# Mutations in a nanobody directed at a bacterial SH3 domain-containing protein

The target was a bacterial dipeptidyl-peptidase SH3 domain-containing protein from Sphingomonas.

Target sequence, possibly one domain of the protein: MIASHYAEPVNRTVRSAATLRATPSDGGDAIRDLAPGEPFDLLDDTLGWAWGYAGIDRRVGYVPSIALDG

Starting nanobody, numbered sequentially along the chain: EVQLVESGGGVVQPGGSLRLSCAASGFTFSLVSMYWYRQAAGIERELIASITNDGETWYVDSVKGRFTISRDNSENTMYLQMNSLRAEDTGLYYCASYVKYRDGGYRSASNYWGQGTLVTVSS

This is the structural model for those sequences.
């Protein structure tokens, strides 16, 4: 699914510890670790990767879709 | 109105200890996760510790074993006990929260930050 600047964010929560990454792959450069309970404002969820704003600090990146609640 | 107020910062020598507090008001504290961030000069804010509403904790690797996050829901206060302090721990420490609201069938969420408390670790 292609992300669109017209999509409204979906409020998700990190359900288990995960790494926020610059690209949608397990080998993508790590931006930071995410704690359980952190907010994630989801903008796109394609092929097992969620993209959006992570944390109260609102860092943009990818996290595995399974790491978010639903 | 939501308010988060940090306190307990100060100047300490390497190896010393400090205990930070974050007093919260304007929301149901026992229902939300709470967070400590820090910001050194010239660096983006870094999440260093979090605690869920039911007490599950998380720490960034650089502070594990030295810092302990805790909360007292009866006092609407979160704490950060900082032991074995190092020069790289110097920075402005912020508490933060993510608050979800459900009012009249309406759902919303907001991020809140305190003003920060300064910790300086120097010889």
């Amino acid at each position: 699914m292609i992300a669109s600047h017209y999509a409204e964010p979906v409020n998700r929560t990190v359900r288990s510890a995960a790494t926020l990454r610059a690209t949608p792959s397990d080998g993508g450069d790590a931006i930071r670790d995410l704690a359980p309970g952190e907010p994630f404002d989801l903008l796109d969820d394609t092929l097992g990767w969620a993209w959006g704003y992570a944390g109260i600090d609102r860092r943009v990146g990818y996290v595995p879709s399974i790491a978010l609640d639903g | 109105e939501v308010q988060l107020v940090e306190s307990g910062g100060g100047v300490v020598q390497p190896g010393g200890s400090l205990r930070l507090s974050c007093a919260a008001s304007g929301f149901t504290f026992s229902l939300v996760s709470m967070y400590w961030y820090r910001q050194a000069a010239g660096i983006e804010r870094e999440l260093i510790a979090s605690i869920t509403n039911d007490g599950e904790t998380w720490y960034v690797d650089s502070v594990k074993g030295r810092f302990t996050i805790s909360r007292d829901n009866s006092e609407n206060t979160m704490y950060l006990q900082m032991n074995s302090l190092r020069a790289e721990d110097t920075g402005l420490y912020y508490c933060a929260s993510y608050v979800k609201y459900r009012d009249g069938g309406y759902r919303s969420a907001s991020n809140y930050w305190g003003q920060g408390t300064l910790v300086t670790v120097s010889s």

All structures and binding effects were predicted from modelled interfaces, not measured.

## Y106R

Predicted binding to the target was essentially unchanged after Y106R. Neither the tyrosine nor the arginine at this position in the binder's CDR3 made a persistent contact with the target, which probably explains why an aromatic ring could be exchanged for a positive charge. The starting design remained the incumbent, the best design so far.

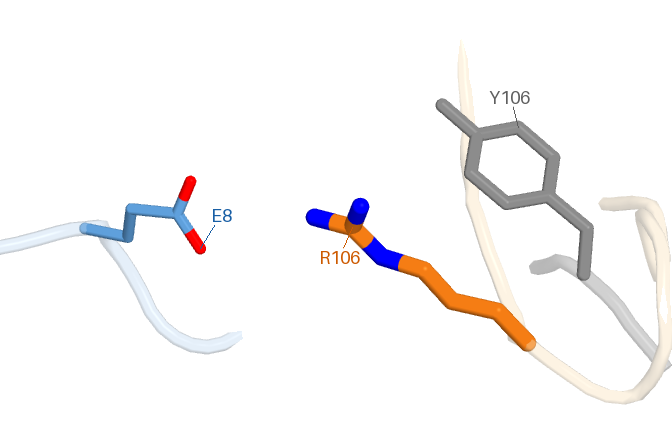
Y106R is shown near target E8, with the old side chain in gray, the new one in orange and the target in blue. In every panel, a dashed line is a polar contact in that particular model; some don't hold up in repeat predictions, and the text doesn't count them.

## S97W and K100T

Compared with the incumbent, S97W with K100T was predicted to reduce affinity. In the binder's CDR3, S97 had only grazed target I56, while K100 had formed a hydrogen bond to target T13. The variant could not be placed reliably on the target and was discarded. Tryptophan may have been too bulky, or threonine too short to reach T13, but the two effects could not be separated.

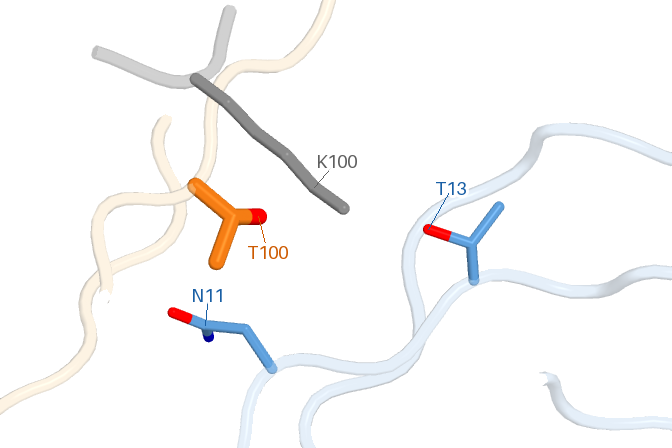
K100T is shown with target N11 and T13, with the variant overlaid on the earlier design's pose.

## Y98F and N111D

With Y98F and N111D, the binder was predicted to underperform the incumbent. Both CDR3 residues had rested against target I56, and Y98 also against target P39. The mutations removed a hydroxyl and introduced a negative charge near a surface bearing target D41 and D57. Either change could have been responsible, and no dependable model of the complex emerged to distinguish them. Neither was kept.

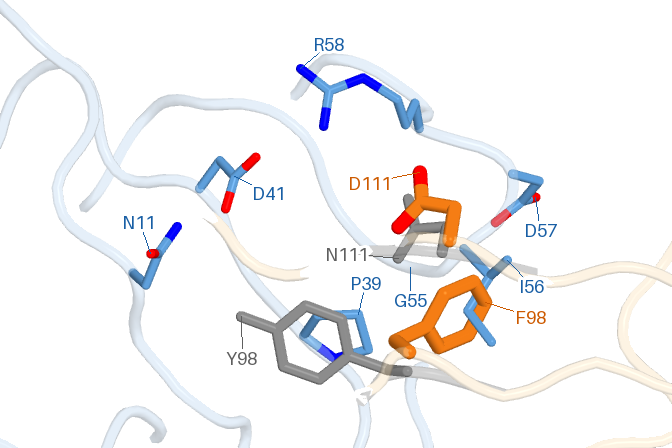
Y98F and N111D are overlaid on the earlier design's pose, among target residues including P39, D41, I56 and D57.

## S50H

Modelling of S50H indicated impaired binding. The small serine in the binder's CDR2 had lain just within reach of target A35 and P36. With histidine, the binding geometry became uncertain, perhaps because the ring needed more room than the site offered. Serine was retained.

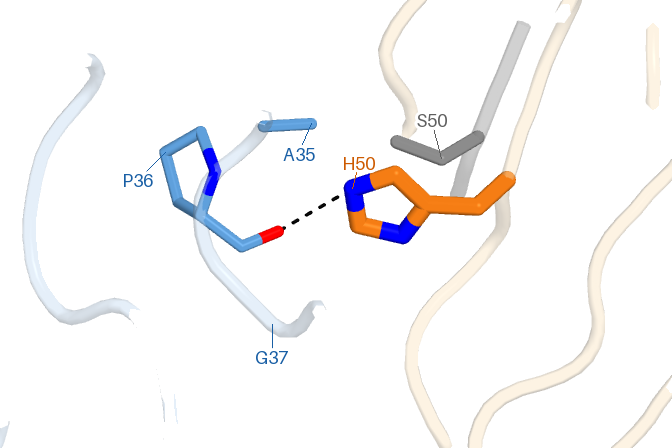
S50H is shown with target A35, P36 and G37.

## A96R

Taken on its own, A96R appeared to disfavor binding in the predictions. The methyl group of A96, at the base of the binder's CDR3, had made a nonpolar contact with target I56. The variant had no well-defined bound arrangement and was rejected. A long, charged side chain was probably a poor match for this close hydrophobic contact.

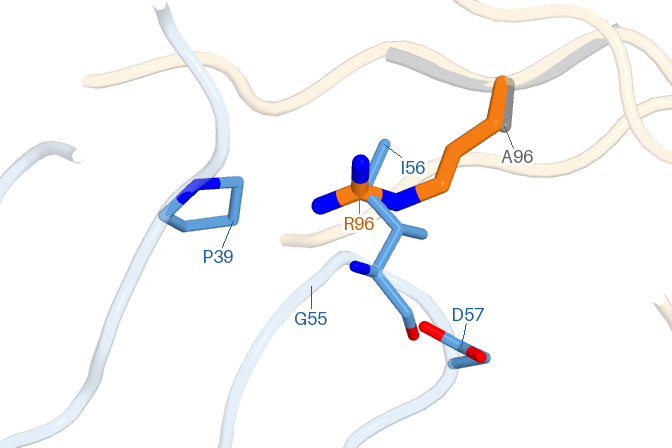
A96R is overlaid on the earlier design's pose, beside target P39, G55, I56 and D57.

## S50K

For S50K, the predicted outcome was a loss of affinity. Whereas the binder's serine had brushed target A35 and P36, the lysine variant yielded no trustworthy complex and was dropped. Both a ring and a flexible chain had now fared worse here, suggesting that their shared drawback was size.

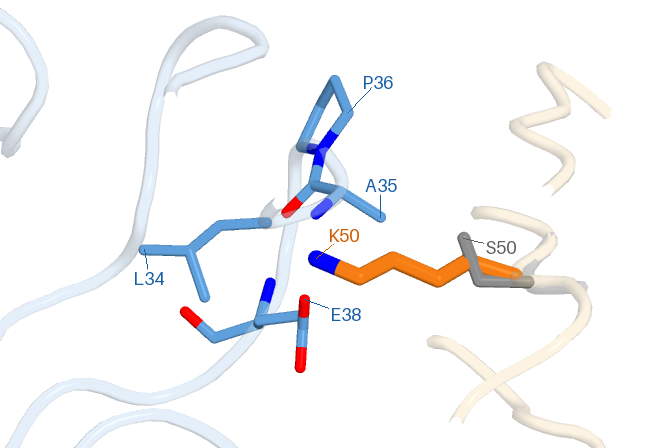
S50K is overlaid on the earlier design's pose, beside target L34, A35, P36 and E38.

## D103Y

After D103Y, computed binding stayed about the same. This CDR3 position had no lasting contact with the target as either aspartate or tyrosine. Elsewhere, the hydrogen bond from binder K100 to target T13 disappeared without evident cost, suggesting that it contributed little. The mutation was not carried forward.

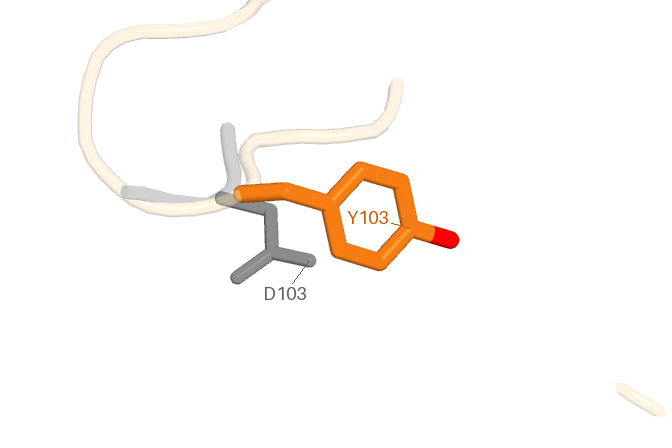
D103Y is shown with no target residue close enough to draw.

## W58Y

Relative to the incumbent, W58Y was predicted to lower affinity. The tryptophan in the binder's CDR2 had lain across target D33, A35 and P36. Tyrosine preserved aromatic character, yet the variant could not be positioned with confidence. Its smaller, more polar side chain may have covered the alanine and proline less effectively. Tryptophan stayed.

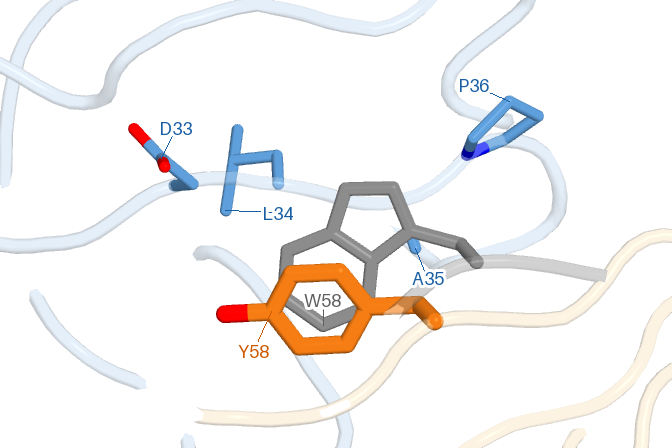
W58Y is shown with target D33, L34, A35 and P36.

## L31S and S108I

The binder carrying L31S and S108I was predicted to outperform the incumbent. Neither position 31 in CDR1 nor position 108 in CDR3 engaged the target consistently, before or after mutation. The changes lay elsewhere: binder Y98 gained a hydrogen bond to target N11 and lost its contact with target I56, while binder K100 lost its hydrogen bond to target T13.

These contacts did not clearly explain the improvement. An indirect effect on loop conformation was possible, but neither mutation could be credited alone. Both were carried forward in the new incumbent.

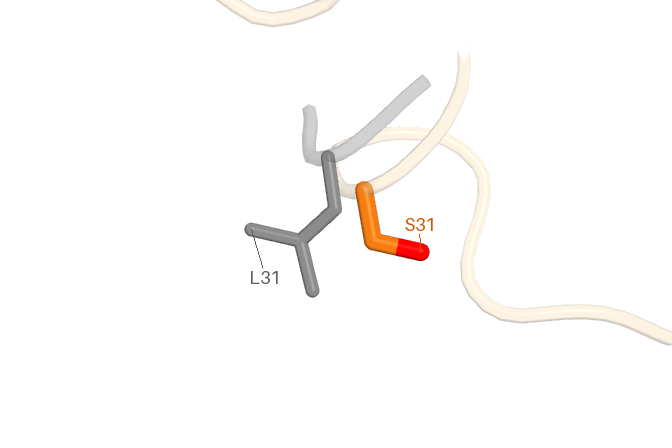
L31S is shown with no target residue near enough to include.

## D103Y on the L31S and S108I background

Modelling of D103Y in the new incumbent indicated essentially unaltered binding. Again, neither side chain held a contact with the target. Binder Y98 regained its packing against target I56, but an added contact did not amount to a better design, and D103 was retained.

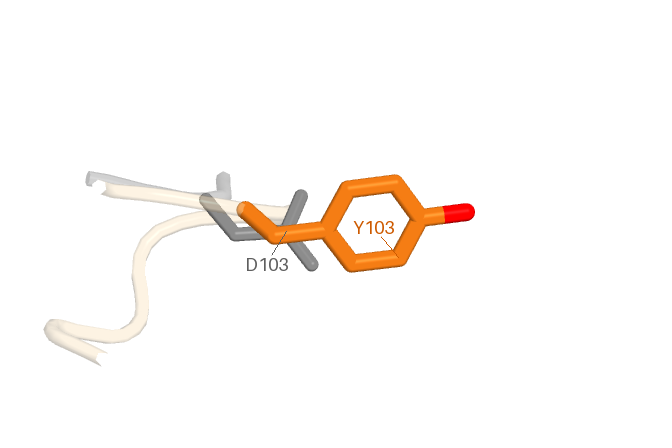
D103Y is shown on this background, with no target residue within drawing range.

## Y98R

As a single mutation, Y98R was predicted to favor binding strongly. The CDR3 tyrosine had formed a hydrogen bond to target N11 and leaned on target P39. Arginine gave up the hydrogen bond, preserved the proline contact and formed a salt bridge with target D41.

Arginine probably suited the site because its aliphatic stem could lie against proline while its charged tip reached the carboxylate. It also came close to the like charge of target R58, but any repulsion was apparently outweighed. This variant became the incumbent.

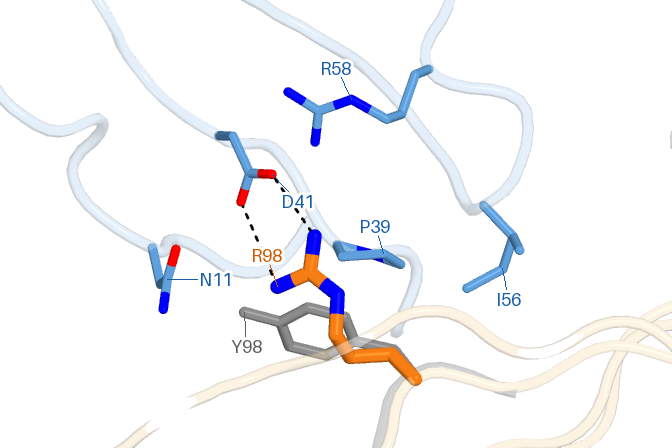
Y98R is shown with target N11, P39, D41, I56 and R58.

## Y35N and N111I

The predicted outcome of Y35N with N111I was a large loss of affinity. Binder Y35, in CDR1, had made a hydrogen bond to the backbone of target G37 and lain against target E38 and I56. Binder N111 had also contacted I56. No reliable complex was obtained, and the pair was rejected. Loss of the aromatic surface, addition of a branched side chain, or both could have disturbed the fit around I56.

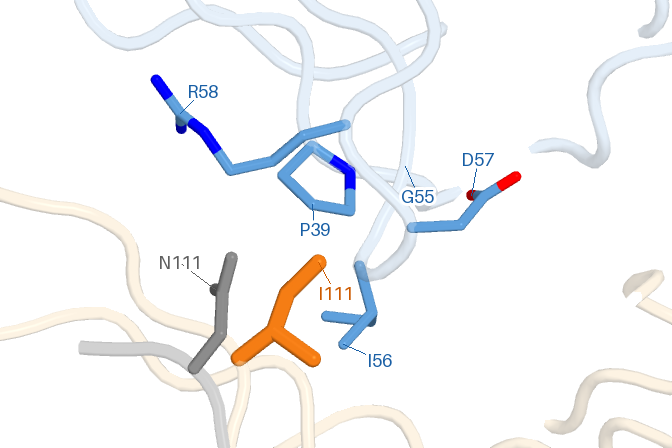
N111I is overlaid on the earlier design's pose, beside target P39, G55, I56, D57 and R58.

## D54G

Binding after D54G was predicted to be about the same. Neither aspartate nor glycine at this CDR2 position formed a stable contact with the target, consistent with the side chain and its charge being dispensable for the interface. The incumbent was left as it was.

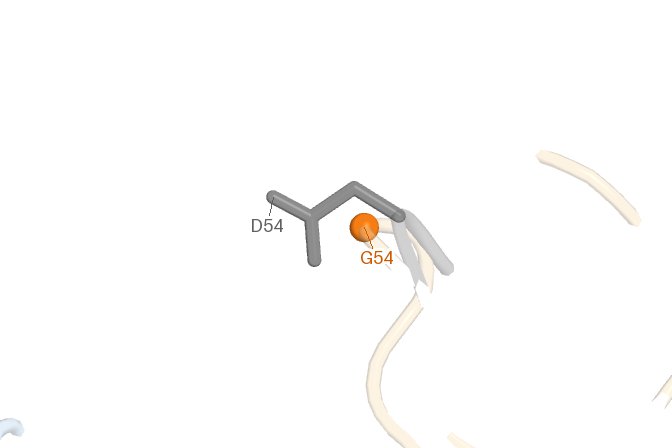
D54G is shown with no target residue close enough to appear.

## S97D and A109Q

Compared with the incumbent, S97D with A109Q was predicted to reduce affinity sharply. Both CDR3 residues had made only marginal contacts, S97 with target I56 and A109 with target N11. The variant lacked a credible bound position and was discarded. Such slight contacts did not account for so large a loss, although one or both small residues may have helped the loop hold its shape.

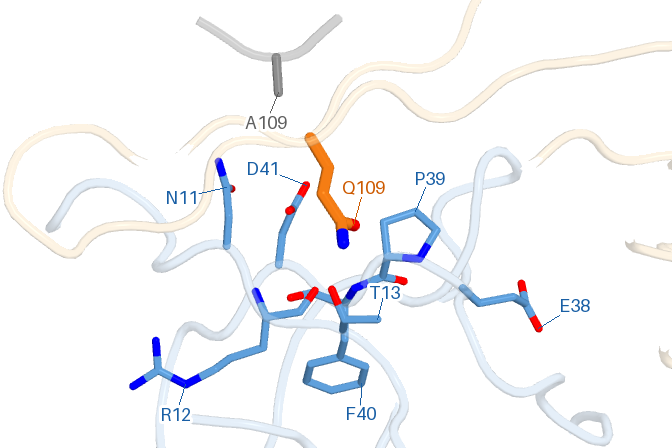
A109Q is overlaid on the earlier design's pose, among target residues including N11, T13, P39 and D41.

## Y35F

With Y35F, the binder was predicted to surpass the incumbent. Removing the hydroxyl eliminated the hydrogen bond to the backbone of target G37, but the ring now packed against target G37 and P39 as well as E38 and I56. Binder S33 also gained a contact with target G37, while binder W58 lost its contact with target D33.

A hydrogen bond at an interface must repay the cost of stripping water from its partners. Here, broader nonpolar packing seemed to be worth more than the bond. Y35F joined the incumbent.

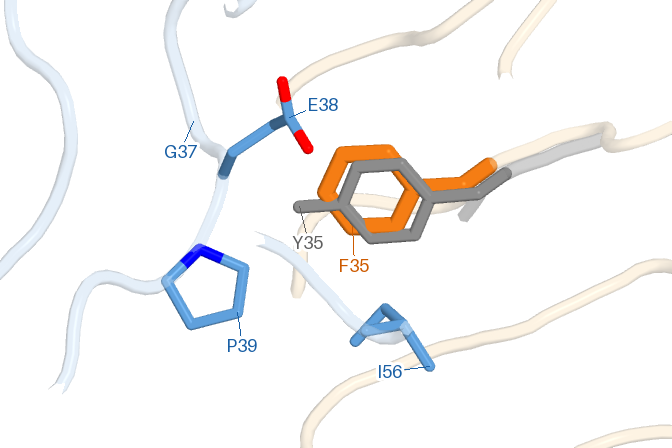
Y35F is shown with target G37, E38, P39 and I56.

## N111I

Modelling of N111I alone indicated severely impaired binding. Isoleucine kept the asparagine's contact with target I56 and added one with target R58. However, two framework contacts were lost: binder L47 with target R32, and binder W113 with target D57.

The branched side chain may have gained local packing by displacing the wider binding face. The mutation was rejected. It could also have contributed to the earlier loss with Y35N, although that did not establish that Y35N was harmless.

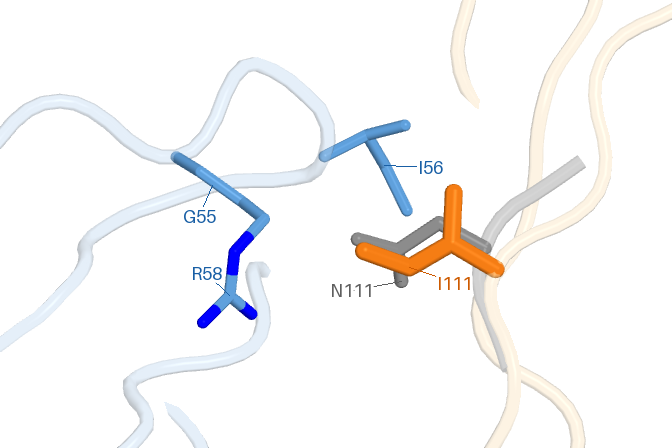
N111I is shown with target G55, I56 and R58.

## F35R

By itself, F35R appeared to disfavor binding strongly in the calculations. The binder's phenylalanine had covered target G37, E38, P39 and I56, whereas the arginine variant could not be seated reliably. Although E38 offered a possible charge partner, the patch seemed to require a flat, nonpolar surface. Phenylalanine was kept.

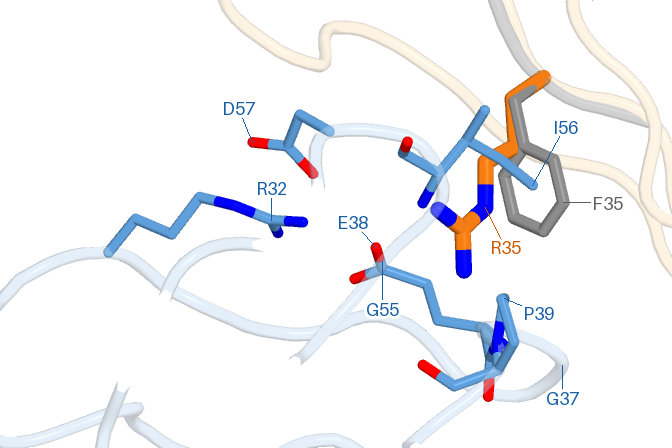
F35R is overlaid on the earlier design's pose, among target residues including G37, E38, P39 and I56.

## W58M

For W58M, the prediction was a loss of affinity. The binder's tryptophan had spanned target A35 and P36, but methionine reached only A35. Together with W58Y, this suggested that the breadth of the indole ring mattered beyond aromatic or hydrophobic character alone. The incumbent stood.

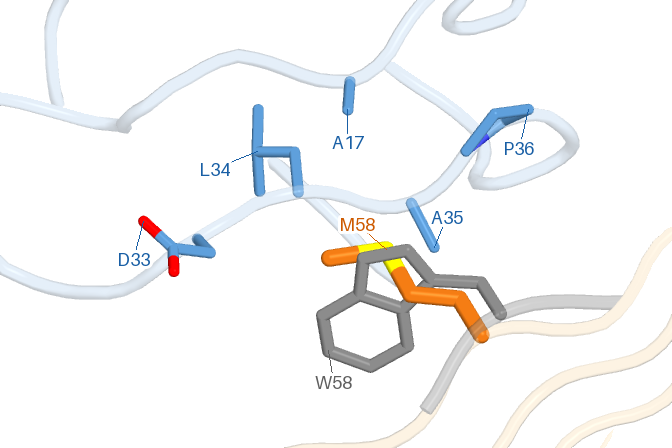
W58M is shown with target A17, D33, L34, A35 and P36.

## A96M

Predicted binding was greatly reduced after A96M. The binder's alanine had fitted against target I56, and with methionine the bound arrangement was left unresolved. Because an uncharged replacement had now fared badly as well as arginine, lack of space was a likelier common explanation than charge. Alanine was retained.

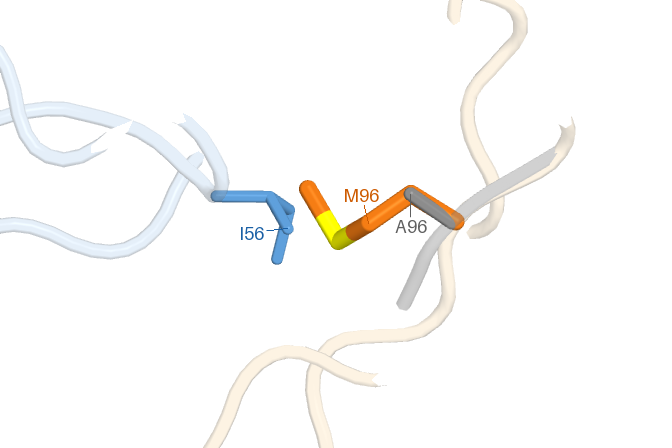
A96M is overlaid on the earlier design's pose, beside target I56.

## The design with L31S, Y35F, Y98R and S108I

The best design overall carried L31S, Y35F, Y98R and S108I. It was predicted to bind far better than the starting nanobody, and its interface was modelled with confidence.

Final sequence: EVQLVESGGGVVQPGGSLRLSCAASGFTFSSVSMFWYRQAAGIERELIASITNDGETWYVDSVKGRFTISRDNSENTMYLQMNSLRAEDTGLYYCASRVKYRDGGYRIASNYWGQGTLVTVSS

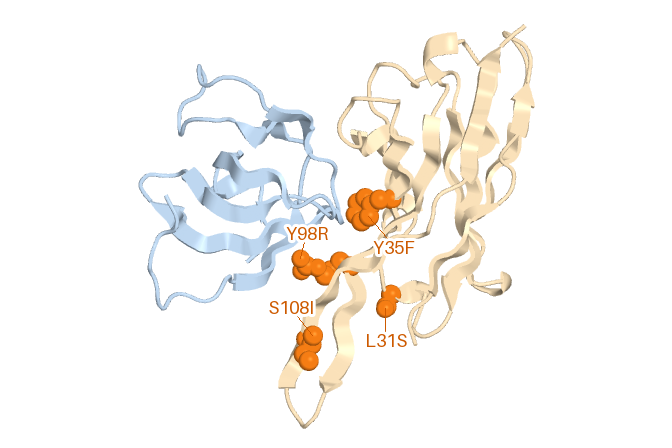
The final complex is shown with the target in pale blue, the binder in pale orange and the side chains that differ from the start as orange spheres.

## What the predictions favored

The predictions favored a binder that fitted closely around target I56, using F35, Y37, A96, N111 and W113. Framework residues supplied much of the interface. Binder Y37 made hydrogen bonds to the backbone of target I56 and D57 and to the D57 side chain, binder W113 lay against both residues, binder L47 met target R32 and E38, and binder E44 formed a salt bridge with target R59. These framework positions were never mutated, so their preferences remained untested.

Among the side chains tried, the target's P39 and D41 were best served by arginine at binder position 98, which combined packing with a salt bridge. Binder position 35 favored a nonpolar aromatic ring against target G37, E38, P39 and I56. Binder position 58 favored the broad ring of tryptophan over target A35 and P36, with binder E56 and S33 adding contacts to target P36 and G37, respectively. L31S and S108I helped as a pair for reasons that remained unclear, while the mutations at binder positions 54, 103 and 106 made little difference.

The predictions argued against enlarging binder A96 or S50, shrinking W58, placing arginine at position 35, or replacing N111 with isoleucine. They favored small residues where space appeared tight, aromatic rings over the target's proline-containing patches, and a positive charge within reach of target D41.